Design review of an antibody Fv against a cytochrome C biogenesis protein

The target is a cytochrome C biogenesis protein from Flavobacteriaceae: MNKLSLIILIVIFISCKNESKNPESNEENVKSEILSSNSNKEKVKTNTSLKIVEPVKWTTKTNQISETDYELIIVANIEDDYHLYSQKVPENGPLPTVFIFEENDDYDLVGTTSEEEGRTTHDPTFDMEIKSFKNKAVFKQLVKMKKKNSKIMAEIEFMSCNDSQCLTGYSDIEFQI

The starting Fv, with VH and VL each numbered sequentially, is: VH: QVQLQESGPGLVKPSETLSLTCTVSGFTRNPANLHWVRQAPGKGLEWLGVIYANESTHYNTPFTSRLTISVDTSKNQFSLKLSSVTAADTAVYYCARLTLGGFYHWGQGTLVTVSS VL: EIVLTQSPDFQSVTPKEKVTITCRASQSVNNELHWYQQKPDQSPKLLIKHATELLSGIPSRFSGSGSGTDFTLTINSLEAEDAATYYCQQIFRFPMTFGQGTKLEIK

All structures and outcomes come from computer modelling of the interface, and none has been checked by experiment.

The first candidate combines VH F27Y/Y59V with VL F92I and scores far below the starting design, which serves as the template. In the template, VL Phe92 rests against target Phe126 and Cys166, while VH Phe27 and Tyr59 only graze the target. The candidate cannot be placed reliably. A smaller, branched isoleucine may fail to replace the aromatic packing, although any of the three swaps could be responsible.

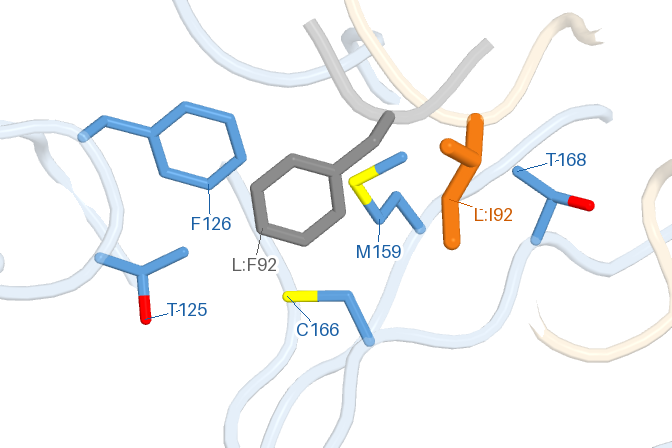
VL F92I beside target Phe126 and Cys166, with the old side chain in gray, the new one in orange and target residues in blue. Only one of the repeated predictions is pictured each time, with dashes for its possible hydrogen bonds; the text follows the consensus of the predictions, so the two can differ.

With VH T28F and VL S56Y, predicted binding is essentially unchanged. VH Thr28 brushes target Phe101 and Glu102, and in a shifted pose the phenylalanine lies against target Glu102 and Glu155. VL position 56 gives up a faint contact with target Ile14. A nonpolar ring probably gains little among acidic side chains, and neither swap is kept.

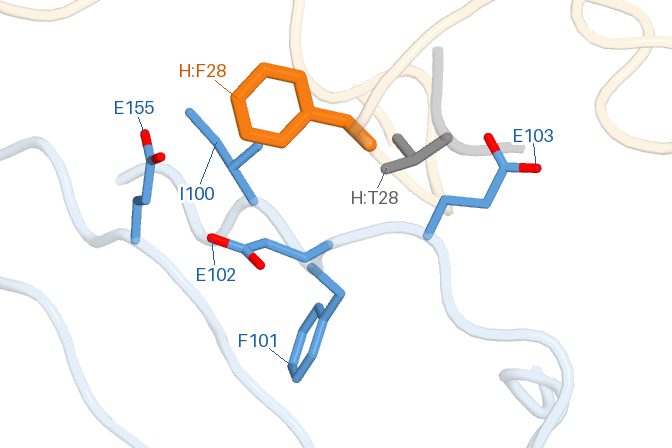
VH T28F near target Glu102 and Glu155, with the old binder laid onto the new pose.

Pairing VH R29I with VL E32R makes predicted affinity fall sharply. VH Arg29 forms a salt bridge with target Asp105, which isoleucine cannot do. VL Glu32 hydrogen-bonds to target Thr168, whereas arginine stays against that threonine without the bond. The pose moves, parting VH Ala32 from target Ile100 and VL Phe92 from target Cys166. Each swap removes a polar interaction, so their costs cannot be separated.

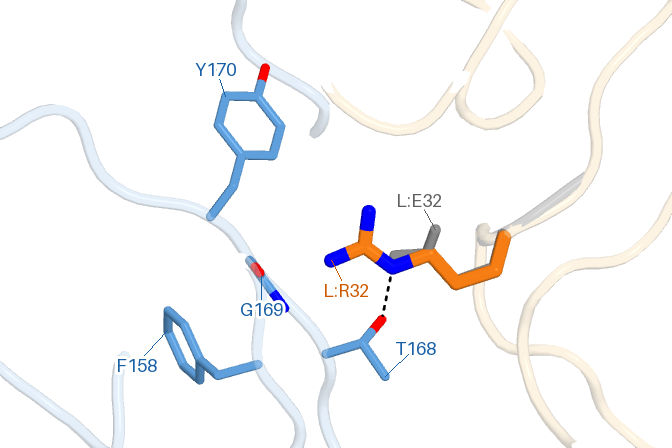
VL E32R near target Thr168 and Tyr170, with the old binder laid onto the new pose.

The VL R93K/F94Y candidate scores far below the template. VL Arg93 normally hydrogen-bonds to the backbone of target Asn92 and Phe126. VL Phe94 nestles among target Val89, Asn92, Leu95 and Pro96, with its backbone bonded to that of target Gly93. After the swaps, no dependable pose emerges. Both look conservative, but lysine may not bridge two backbone sites as arginine does, and tyrosine brings a hydroxyl into largely nonpolar surroundings.

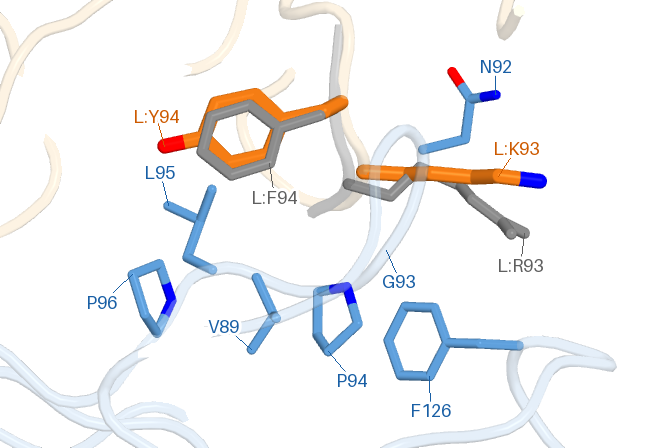
VL R93K/F94Y near target Asn92, Leu95 and Phe126, with the variant laid onto the earlier pose.

Predicted binding is reduced by VH T28S together with VL R93M. The methionine still leans on target Phe126 but cannot donate arginine's hydrogen bonds to the target backbone. VH Ser28 only skims target Glu103, and as the pose shifts, VH Arg29 loses its salt bridge to target Asp105. The missing hydrogen bonds are a plausible cause, though the paired swap leaves this open.

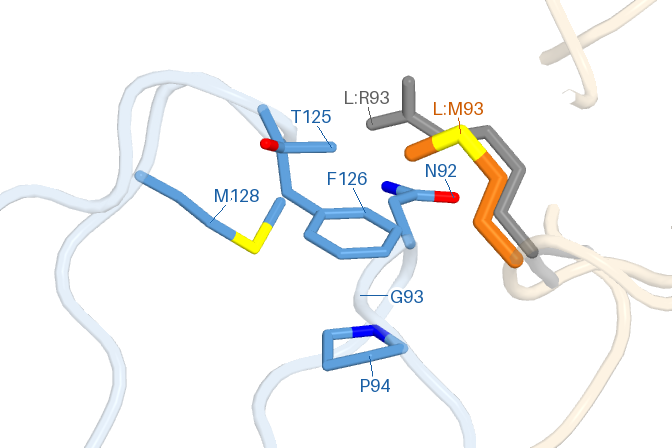
VL R93M beside target Asn92 and Phe126.

On its own, VL P95N lowers predicted affinity. The proline makes only glancing contact with target Asn92, and the asparagine finds no lasting partner, yet the Fv adopts a different pose. Because proline restricts the backbone, its likely job is to shape CDR-L3 so that VL Phe92, Arg93 and Phe94 meet the target together.

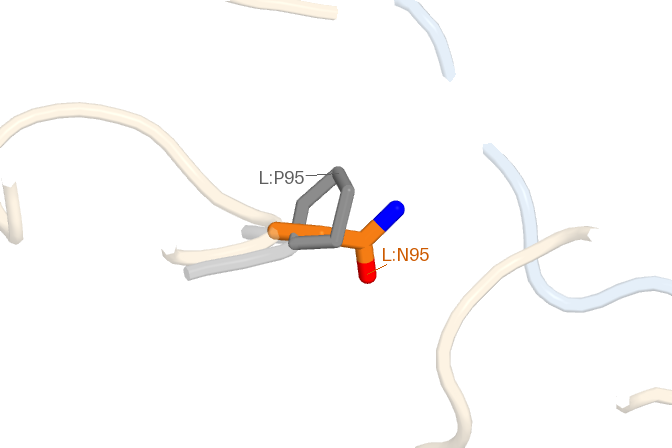
VL P95N, with the old binder laid onto the new pose and no target residue close enough to draw.

A candidate carrying VH R29Y/H58Q and VL F94L scores far below the template. The swaps replace the arginine paired with target Asp105, the histidine against target Val89, and the ring seated by target Leu95 and Pro96. The modelled complex is too uncertain to show new contacts. Leucine remains hydrophobic but may cover that patch less well than phenylalanine; its share of the loss is unknown.

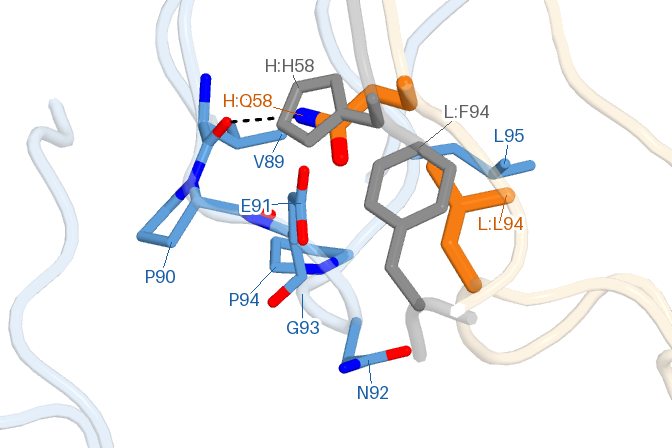
VL F94L and VH H58Q near target Val89, Asn92 and Leu95.

When VH R29Y is joined by VL R93N, predicted binding is greatly reduced. The Fv again has no trustworthy placement. Tyrosine lacks the charge for a salt bridge to target Asp105, and asparagine is probably too short to span the backbone of target Asn92 and Phe126. Lysine, methionine and asparagine at VL position 93 all accompany losses, which suggests a need for arginine, although none is tested alone.

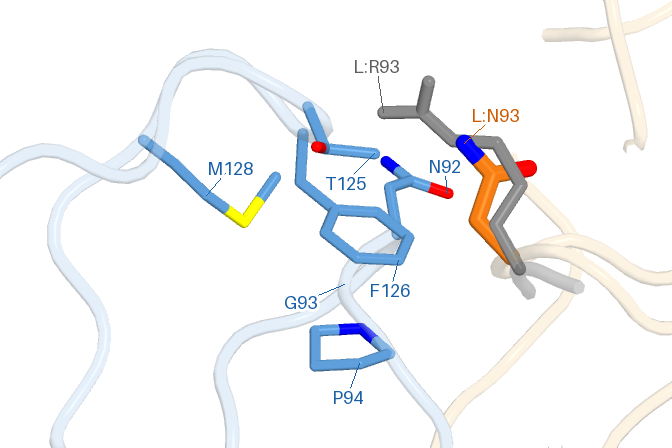
VL R93N beside target Asn92 and Phe126.

With VH P31R/S56E, predicted affinity rises. VH Ser56 scarcely reaches target Lys88, while the longer glutamate settles against it and offers the opposite charge. VH Pro31 has no regular partner, and the arginine just reaches target Glu103. The pose shifts, costing the VH Arg29 bridge to target Asp105 and the VH Ala32 contact with target Ile100. Better charge matching at either site may outweigh those losses. This candidate becomes the template.

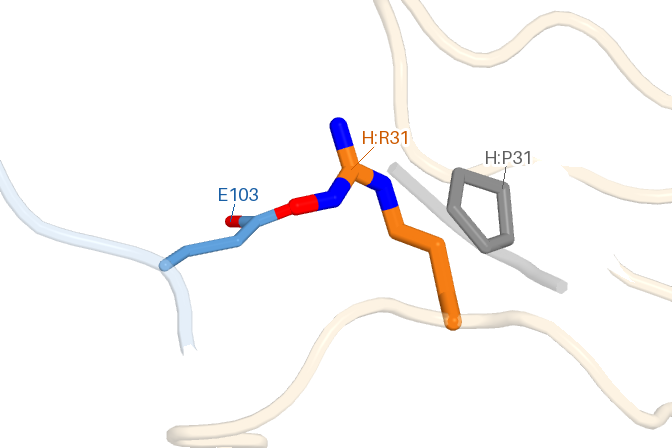
VH P31R beside target Glu103.

Applied to this new template, VL P95N scores far below it. The asparagine now sits against target Asn92, and VH Arg31 draws closer to target Glu103. However, in the shifted pose VH Asn54, Glu56 and His58 lose their packing against target Thr112, Lys88 and Val89, respectively. A local contact thus comes at the expense of much of CDR-H2. Losses on both templates support a structural role for the proline, which stays.

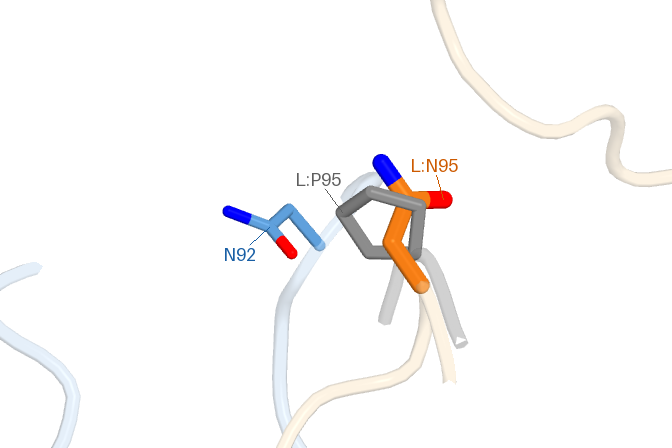
VL P95N beside target Asn92.

The single swap VL N31T improves predicted binding. Neither asparagine nor threonine holds a consistent contact with the target, so local contacts do not explain the gain. The pose does move: VH Arg29 gains a salt bridge to target Glu155 and VH Leu100 packs against target Glu157, while VL Ile91 leaves target Leu95 and VL Phe94 leaves target Val89. The benefit may be indirect, and VL Thr31 is carried into the template.

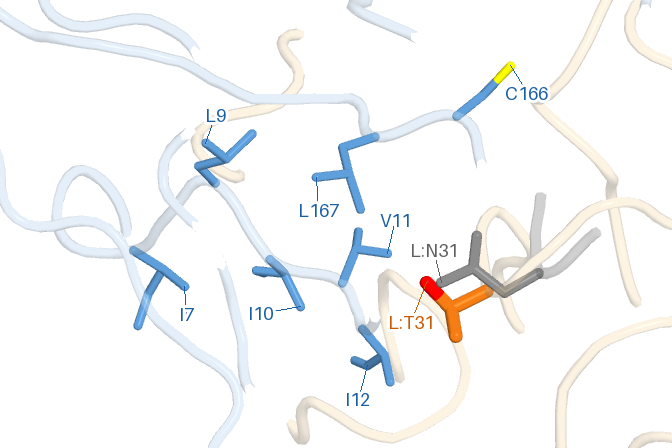
VL N31T with nearby target residues, including Ile10, Cys166 and Leu167.

VH R29H leaves predicted affinity about level. In the current template, VH Arg29 lies against target Ile100 and Glu102 and forms salt bridges with target Glu102 and Glu155. Histidine keeps none of these as the pose adjusts. Those bridges seem to contribute little overall, perhaps because pairing charges also means stripping water from them. The template is retained.

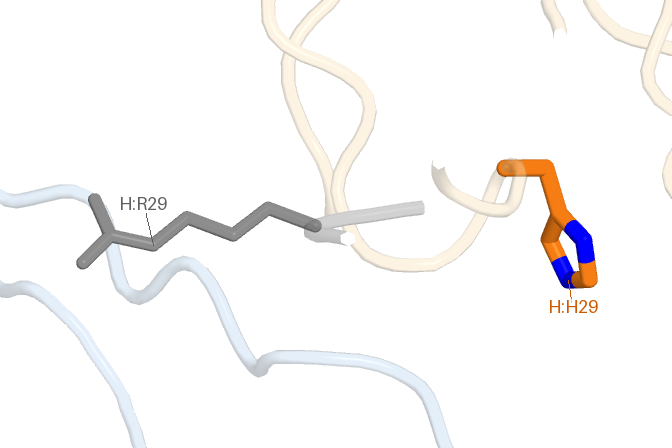
VH R29H, with the old binder laid onto the new pose and no target residue within drawing range.

The VH L98H/L100F candidate scores about the same as the template. VH His98 hydrogen-bonds to target Glu157, which the leucine only grazes. VH Phe100 keeps the backbone hydrogen bond to target Glu157, adds one to target Glu155, and packs against target Tyr170 instead of Glu157. Meanwhile the pose shifts and VH Arg31 comes away from target Leu109. Gains and losses may cancel, and the swaps are not adopted.

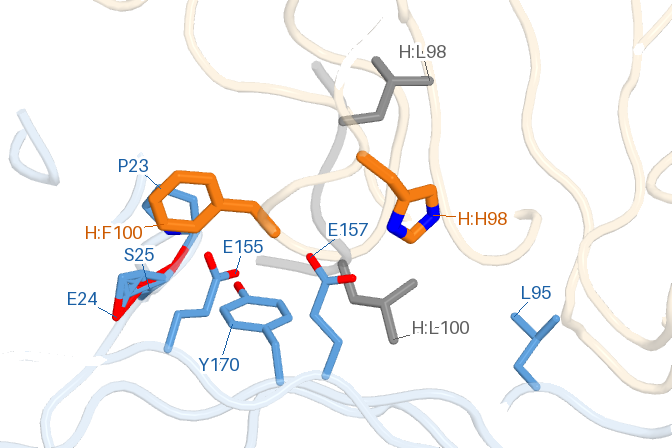
VH L98H/L100F near target Glu155, Glu157 and Tyr170.

Combining VH R29V/G101R with VL E32D raises predicted affinity. VH Gly101 hardly engages the target, whereas arginine lies along target Glu155 and Tyr170 and forms salt bridges with target Glu155 and Asp172. VH Val29 gives up the old arginine's contacts, which already appear dispensable. VL Asp32 preserves the hydrogen bond and packing with target Thr168. In the shifted pose, VH Thr28 replaces VH Asn30 in bonding to target Glu103, and VH Arg31 bonds to the backbone of target Phe101 and Glu102. VH Arg101 is a plausible contributor, but no candidate isolates it, and all three swaps are kept.

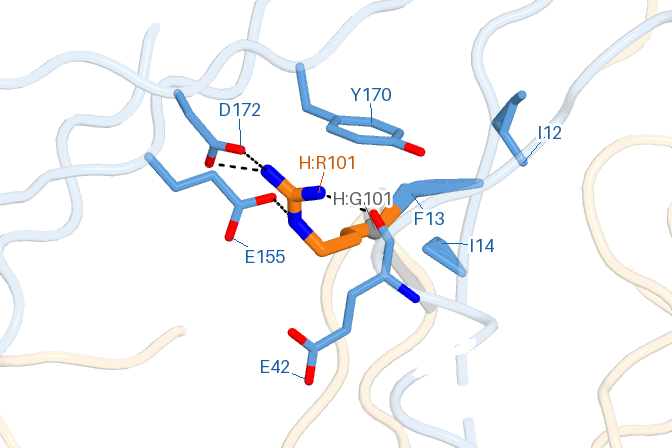
VH G101R near target Glu155, Tyr170 and Asp172, with the old binder laid onto the new pose.

The best design carries VH R29V/P31R/S56E/G101R and VL N31T/E32D. It scores far above the start and has a confidently modelled interface. Its sequence is: VH: QVQLQESGPGLVKPSETLSLTCTVSGFTVNRANLHWVRQAPGKGLEWLGVIYANEETHYNTPFTSRLTISVDTSKNQFSLKLSSVTAADTAVYYCARLTLRGFYHWGQGTLVTVSS VL: EIVLTQSPDFQSVTPKEKVTITCRASQSVNTDLHWYQQKPDQSPKLLIKHATELLSGIPSRFSGSGSGTDFTLTINSLEAEDAATYYCQQIFRFPMTFGQGTKLEIK

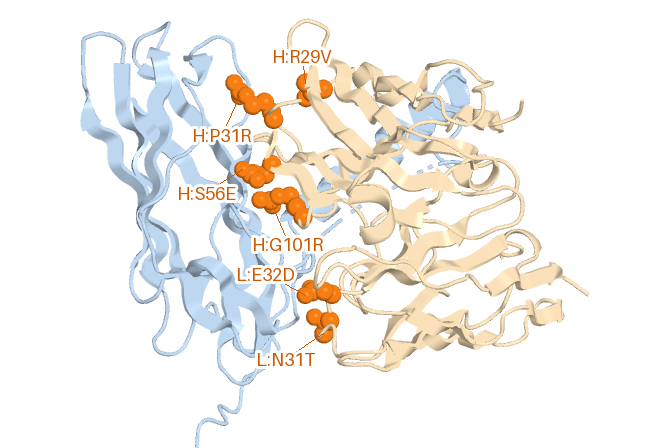
The whole final complex, with the target in pale blue, the binder in pale orange and side chains that differ from the start as orange spheres.

The predictions favor a binder that keeps the core of CDR-L3 intact. That means phenylalanine at VL 92 against target Phe126 and Cys166, arginine at VL 93 to bond to the target backbone, phenylalanine at VL 94 against target Pro94, Leu95 and Pro96, and proline at VL 95. Only the proline is tested alone, so its case is the firmest. In CDR-L1, threonine is preferred to asparagine at VL 31, and either acidic side chain at VL 32 maintains the bond to target Thr168.

On VH, the predictions favor complementary charges, with the caveat that these swaps arrive in groups: glutamate at 56 for target Lys88, arginine at 31 for the stretch around target Glu103, and arginine at 101 for target Glu155 and Asp172. VH Tyr52, Asn54 and His58 supply packing, and the backbone at VH 100 bonds to target Glu157 with either leucine or phenylalanine. VH 29 needs no arginine in the later templates. The changes to avoid are those that disturb VL 92 to 95 and, less certainly, a charge reversal at VL 32. An added contact is best judged together with what the rest of the Fv gives up to make it.